Target, an Htaa domain-containing protein: MQPATASSDPLPPLGLSWAIKRSFLDYIGSLPDGSVSATGGASISAASGFSFSFESSDYDAGRGTGVIRFRGDVRLAGHHGMLLVRLLNPWITFTSGSGVLSISTGDGPDRAAVGFLSPSTPRPVNGSLVWEHVGVVISPEGSELFDGQYAAGQPMDPLTIRITGQDQ

Starting binder, a nanobody (VHH): QVQLAESGGGLVQPGGSLRLSCSASGGLLSLFTMGWYRQAPGKQRELVASIAPGGGGGTNYADSVKGRFTISRDNVEKRVYLEMNNLKPEDTAVYYCNAFFLSVDYWGQGTQVTVSS

Computed backbone of the complex, before any changes:
Amino acid sequence: MQPATASSDPLPPLGLSWAIKRSFLDYIGSLPDGSVSATGGASISAASGFSFSFESSDYDAGRGTGVIRFRGDVRLAGHHGMLLVRLLNPWITFTSGSGVLSISTGDGPDRAAVGFLSPSTPRPVNGSLVWEHVGVVISPEGSELFDGQYAAGQPMDPLTIRITGQDQ
Amino acid sequence: QVQLAESGGGLVQPGGSLRLSCSASGGLLSLFTMGWYRQAPGKQRELVASIAPGGGGGTNYADSVKGRFTISRDNVEKRVYLEMNNLKPEDTAVYYCNAFFLSVDYWGQGTQVTVSS
């Protein structure tokens, strides 16, 4: 049953919005020296968590395939300045509606798959494509990123994607 | 986990000024929209001012306080301030510090501001 109410909410920001996992943010906040930074195209939104700017896309809406690339560097640190988690320049790779969220591991081309997206189809809105509140489960590599504190398959916070239609 | 503590309230004559301070502990203050709310006896709590996260955080004010009140934040010292000028009897209320992130609000215990001759 589709309600008759039209969406009057503003569009999400262009890019990727993701809070990662509330319990992890709470943990970092409990540390005496816990800190977070969002730079290099990332920013902080109280409503939606971290925002990574849209860089480029080769996503094909007809096939549900392609790579969406975002820019930004989110760092969470504590325990005397130790970097605990870094999310660098995330990408989402879609294959037939299934998605994998990955991050850069450094200067080279290597990437770590952090999580798997629940099946979803984007909604076209005024020249944009929007994936709203897409579920994310942590991958085995993602579990290692968090020192095994979250077992593979455990849900993370949902994410939201907005890109410009057809290209960038 | 986030704990907020207000200070700076008191009794002041109309036309006077007060500066409220809110200290935060137990959280990453830089993630939060910080705000000041107030509640007069018999009324609902209402937003007075808010300030978004980040270094260029935008501010928002209730119409009744625009031009008289200023919100600011210091993420390093984990403090939020409300400068209140040209106070009026209708500003009399308990003022609460608020922190908001991802649908969760945290509240302080409040500080009384009384504007009376």
């Amino acid at each position: 049953m589709q309600p008759a109410t039209a969406s009057s909410d503003p569009l999400p920001p262009l890019g990727l919005s993701w809070a990662i996992k509330r319990s992890f943010l709470d943990y970092i906040g409990s540390l005496p020296d816990g800190s977070v930074s969002a730079t290099g195209g990332a920013s902080i939104s109280a409503a939606s968590g971290f925002s990574f700017s849209f860089e480029s896309s080769d996503y094909d809406a007809g096939r549900g395939t392609g790579v969406i690339r975002f820019r930004g560097d989110v760092r969470l640190a504590g325990h005397h300045g130790m970097l605990l988690v870094r999310l660098l320049n995330p990408w989402i790779t879609f294959t037939s509606g299934s998605g994998v969220l990955s991050i850069s591991t450094g200067d080279g081309p290597d990437r770590a798959a952090v999580g798997f997206l629940s099946p979803s189809t984007p909604r076209p809105v005024n020249g944009s494509l929007v994936w709203e509140h897409v579920g994310v489960v942590i991958s085995p590599e993602g579990s290692e990123l968090f020192d095994g504190q979250y077992a593979a398959g455990q849900p993370m916070d949902p994410l939201t994607i907005r890109i410009t239609g057809q290209d960038q | 986990q986030v704990q907020l503590a207000e200070s700076g309230g008191g009794l002041v004559q109309p036309g006077g000024s007060l500066r409220l301070s809110c200290s935060a502990s137990g959280g990453l203050l830089s993630l939060f929209t910080m705000g000041w709310y107030r509640q007069a006896p018999g009324k609902q709590r209402e937003l007075v001012a808010s300030i978004a996260p980040g270094g260029g955080g935008g501010t928002n004010y209730a119409d009744s306080v625009k031009g008289r009140f200023t919100i600011s934040r210091d993420n390093v010292e984990k403090r939020v301030y409300l400068e209140m000028n040209n106070l009026k009897p209708e500003d009399t209320a308990v003022y609460y510090c608020n922190a908001f992130f991802l649908s969760v609000d945290y509240w302080g215990q409040g500080t009384q501001v009384t504007v009376s001759s």

Residues are numbered sequentially along each chain, not by an antibody scheme. The site combined helical target residues (R22, L25, I28, G29), strand residues (including V36, I44 and F50) and a loop carrying A46. From the binder's CDR1, L28 and L31 lay on its largely hydrophobic surface, while P53 of CDR2 and F100, F101 and L102 of CDR3 gathered around target A46.

All structures and effects described here are model predictions, untested by experiment. Each variant was built on and compared with the template, the best design up to that point.

Engineered into the starting template, F100I+F101M was predicted to loosen binding. Binder F100 had rested on target A46, and F101 on L25, A46 and G49. The variant could not be placed reliably, so the cost of removing either ring was unresolved.

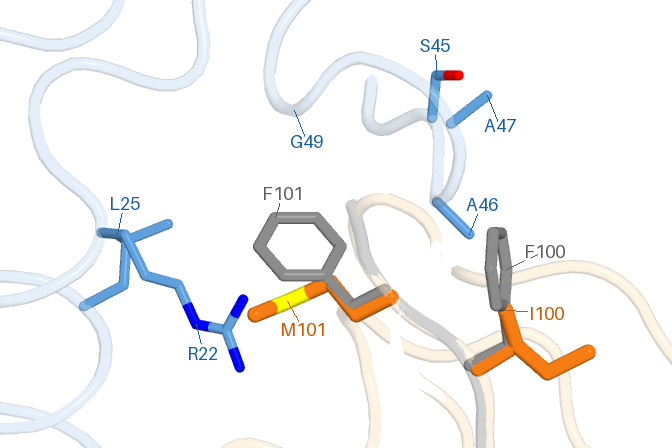
F100I+F101M near target R22, L25, A46 and G49, with old side chains in gray, new ones in orange and target residues in blue. Each close-up shows one of several predicted models, with close polar atoms joined by dashes; the text follows the consensus of the predictions, so the two can differ.

The binder was altered by S30D+P53A+F101M, and its predicted grip was greatly loosened. S30 had only grazed target V36 and I44, whereas P53 had covered I44, S45 and A46. With no dependable pose, the loss could not be assigned to one mutation.

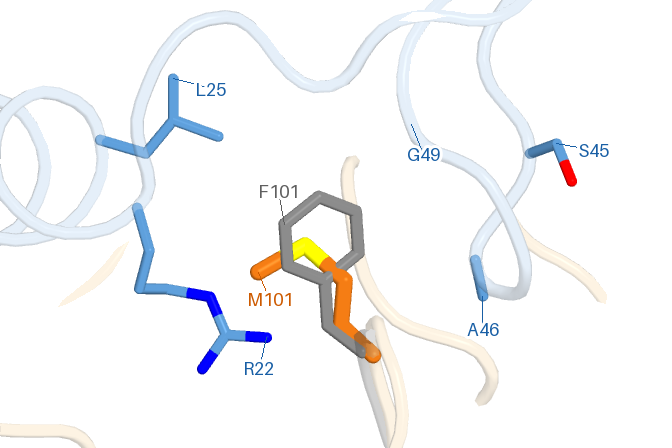
F101M laid onto the template's pose, near target R22, L25 and A46.

The L28Y variant was expected to bind far less tightly than the template. Leucine had nestled among target I28, G29, S35 and V36. The variant's placement was uncertain, but a longer, rigid phenol may not fit this hollow between helix and strand.

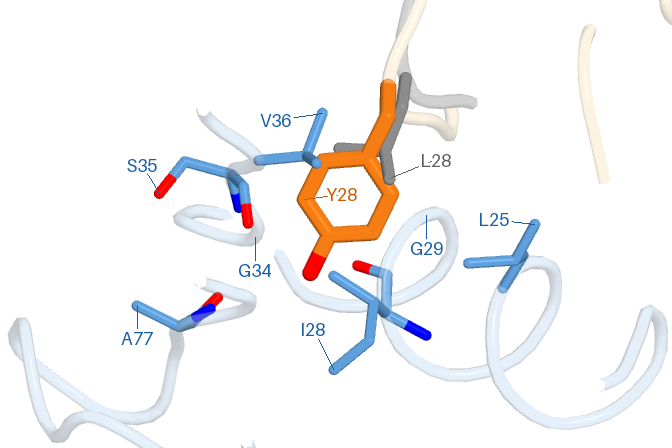
L28Y laid onto the template's pose, near target I28, G29, S35 and V36.

Introduced alone, S30D tightened predicted binding, and this variant became the template. Aspartate brushed target V36 and I44 just as serine had, so its contacts did not explain the gain.

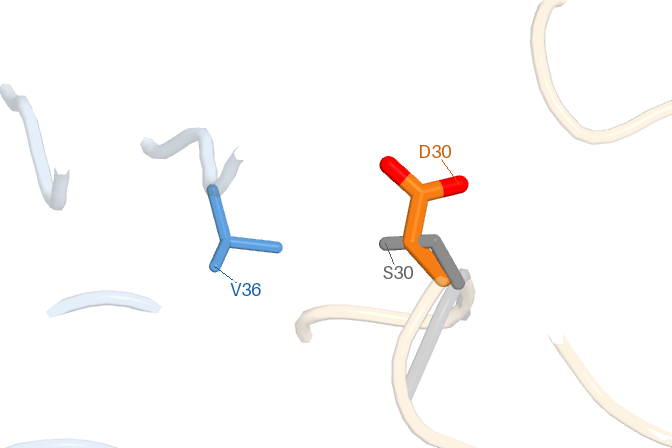
S30D beside target V36.

With D30S+L31F+F101L, the modelled grip was greatly weakened. Besides undoing the aspartate, this replaced binder L31, which had lain against target L25, V36, I44 and F50, and took the F101 ring off L25, A46 and G49. No reliable pose emerged, though phenylalanine may have crowded a space suited to leucine.

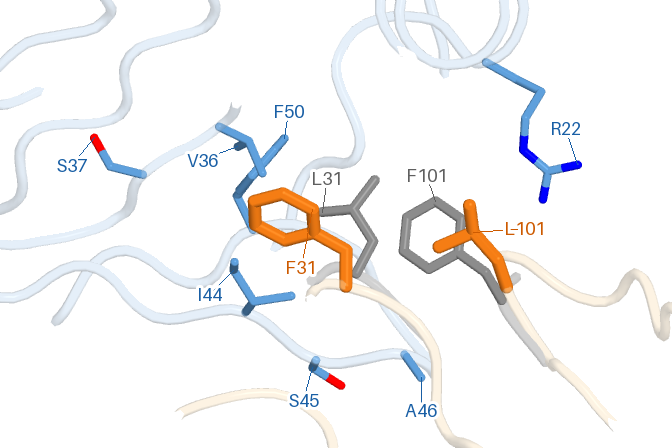
L31F+F101L laid onto the template's pose, near target V36, I44, A46 and F50.

The F101M variant was expected to bind less tightly than the template. Methionine leaned on target R22 and gave up the ring's contacts with L25, A46 and G49. In this template, the flexible chain apparently did not replace the broad aromatic face.

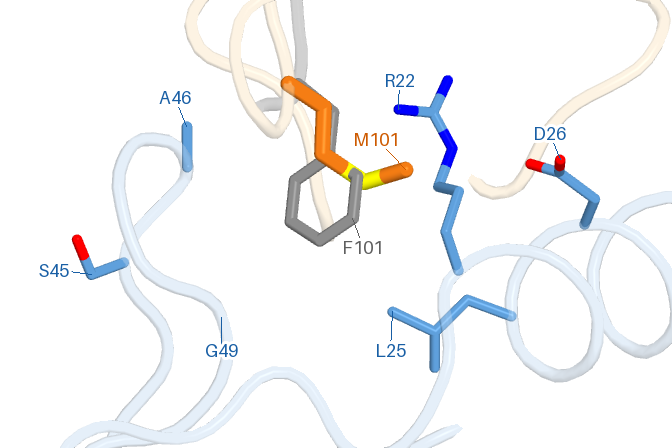
F101M near target R22, L25, A46 and G49.

Built into the template, L31F+L102G sharply weakened predicted binding. Binder L102 had packed against target A19, R22 and S48, with its backbone hydrogen-bonded to R22 and the A46 main chain. Glycine removes that side chain and frees the backbone. Without a trustworthy pose, this could not be separated from possible crowding at position 31.

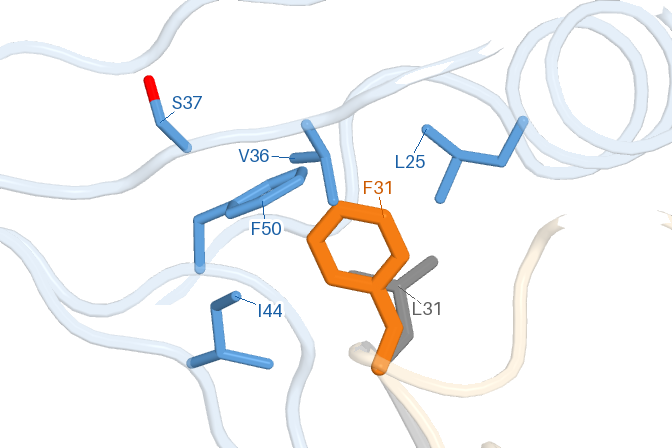
L31F laid onto the template's pose, near target L25, V36, I44 and F50.

The binder was altered by G27H+F101V, which greatly loosened its computed grip. G27 had made a main-chain hydrogen bond with target G29, and valine has much less reach than F101 had toward L25 and G49. Either change could have mattered, as the complex was not modelled with confidence.

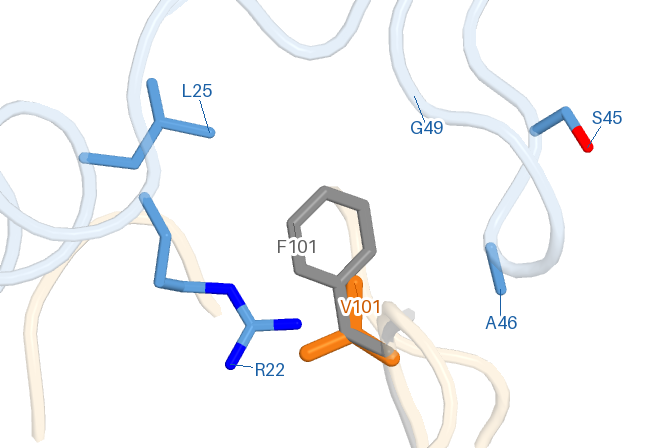
F101V laid onto the template's pose, near target L25, A46 and G49.

The L28M+L31I+L102V variant was expected to bind much more weakly than the template. All the replaced leucines had been packed against the target, and no convincing pose was found without them. Since the replacements were also hydrophobic, shape probably mattered at one or more of these positions.

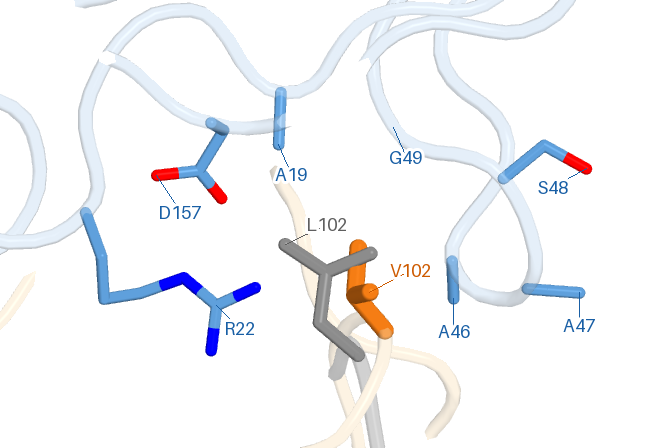
L102V near target A19, R22, A46 and S48.

Engineered into the template, F32Y+P53A tightened predicted binding, and both mutations were carried forward. Tyrosine skimmed target A46 as phenylalanine had. Alanine kept proline's contact with A46 but not I44, and binder L31 came away from V36. These contacts did not account for the gain, and neither mutation was tried alone.

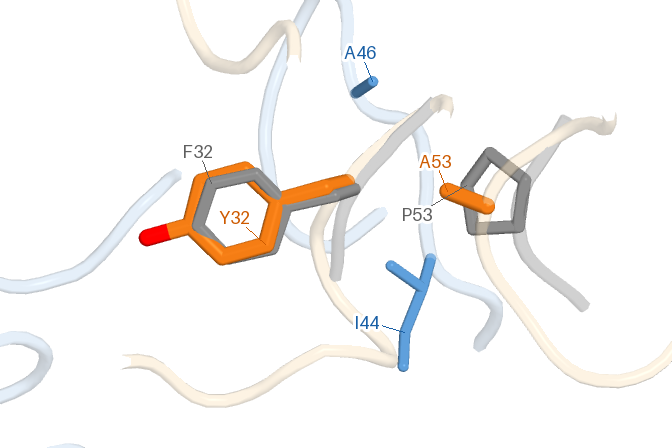
F32Y+P53A near target I44 and A46.

With G27T+D30S+G54I, the predicted grip was greatly loosened. Threonine only grazed target G29, losing glycine's main-chain hydrogen bond. D30 had by now settled against V36, which serine merely brushed. Isoleucine gained packing on I44, but binder A53 lost its hold on A46, so an added hydrophobic contact did not offset the other changes.

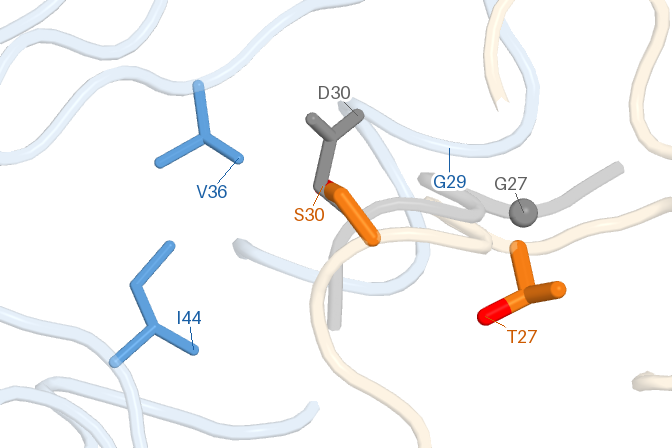
G27T+D30S near target G29, V36 and I44.

The A53K variant was expected to bind far less tightly than the template. Alanine had sat against target A46. The variant had no reliable placement, but a long, charged lysine is plausibly a poor match for a nonpolar spot that had accommodated compact proline and alanine.

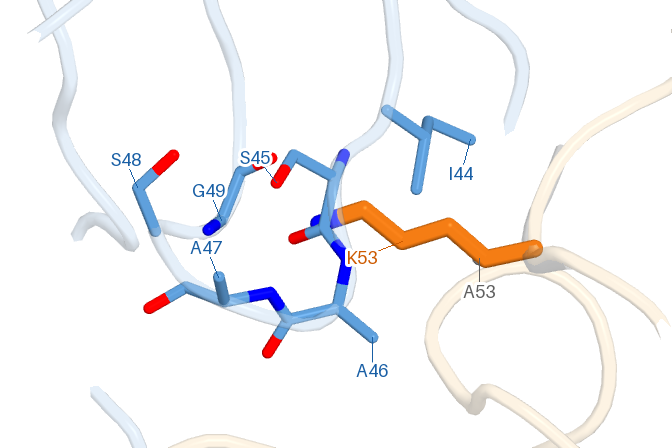
A53K laid onto the template's pose, near target I44, S45 and A46.

Introduced together, A52E+F101M+S103G tightened predicted binding and gave a new template. Positions 52 and 103 had no steady target contact before or after. M101 again gave up the ring's packing, but now its backbone hydrogen-bonded to target R22, as did binder Y106. Glycine may have let CDR3 rearrange toward the arginine, a good hydrogen-bond donor, although no variant isolated that effect. F101M had been unfavorable alone, so its effect appeared to depend on the surrounding sequence.

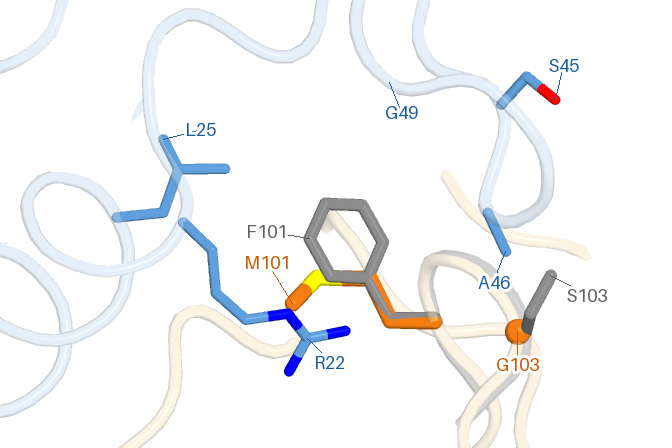
F101M+S103G near target R22, L25 and A46.

The binder was altered by F100W+Y106L, and its modelled grip was loosened. Tryptophan reached target A47 as well as A46, and binder Y37 gained contact with target M1. Leucine, however, could not make the hydrogen bond that Y106 had made with R22. That loss may have outweighed the gains, though the tryptophan could also have contributed.

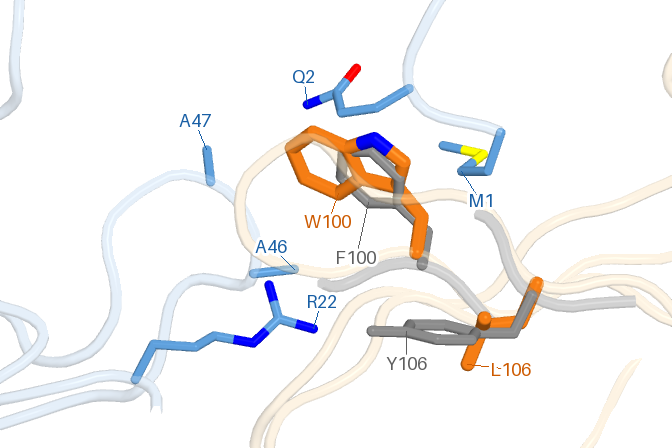
F100W+Y106L near target M1, R22, A46 and A47.

The G27H variant was expected to bind less tightly than the template. Glycine only skimmed target G29 in this template, and histidine did the same, but neighboring binder L28 lost contact with target G34. A side chain here may have shifted CDR1.

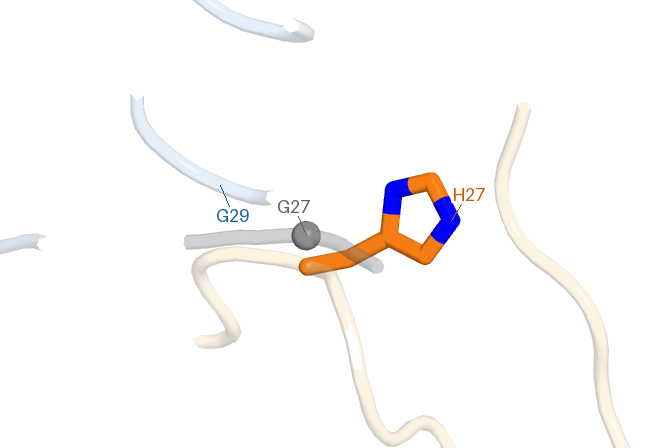
G27H beside target G29.

The best design overall carried S30D+F32Y+A52E+P53A+F101M+S103G. It was predicted to bind far better than the starting nanobody, with moderate confidence in its interface.

Final sequence: QVQLAESGGGLVQPGGSLRLSCSASGGLLDLYTMGWYRQAPGKQRELVASIEAGGGGGTNYADSVKGRFTISRDNVEKRVYLEMNNLKPEDTAVYYCNAFMLGVDYWGQGTQVTVSS

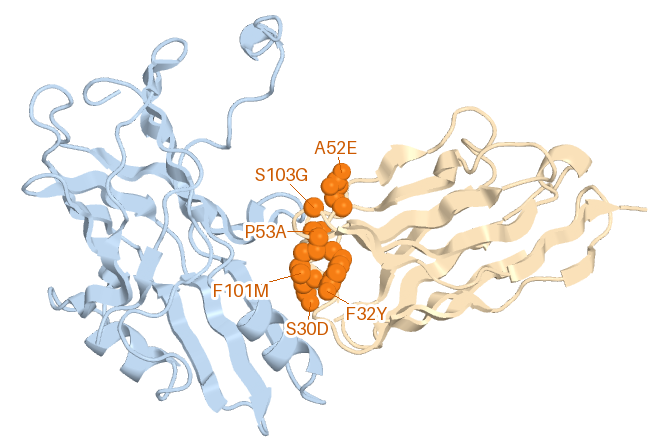
The whole final complex, with the target in pale blue, the binder in pale orange and side chains that differ from the start as orange spheres.

For this target, the predictions favored leucines at binder positions 28, 31 and 102. L28 sat among target I28, G29 and G34 to V36, L31 against L25, I44 and F50, and L102 against A19, R22 and S48, with a main-chain hydrogen bond to A46. The evidence was most direct for L28, since the others were changed only in combinations. Aspartate was preferred to serine at 30, and compact A53 and aromatic F100 covered target A46. Polar partners completed the interface: the M101 backbone and Y106 for target R22, and framework K78 for the G29 backbone.

The predictions argued against tyrosine at 28, lysine at 53 and replacing glycine at 27, and more tentatively against phenylalanine at 31 or losing Y106. They favored keeping phenylalanine at 101, except in the later template where methionine arrived with A52E and S103G.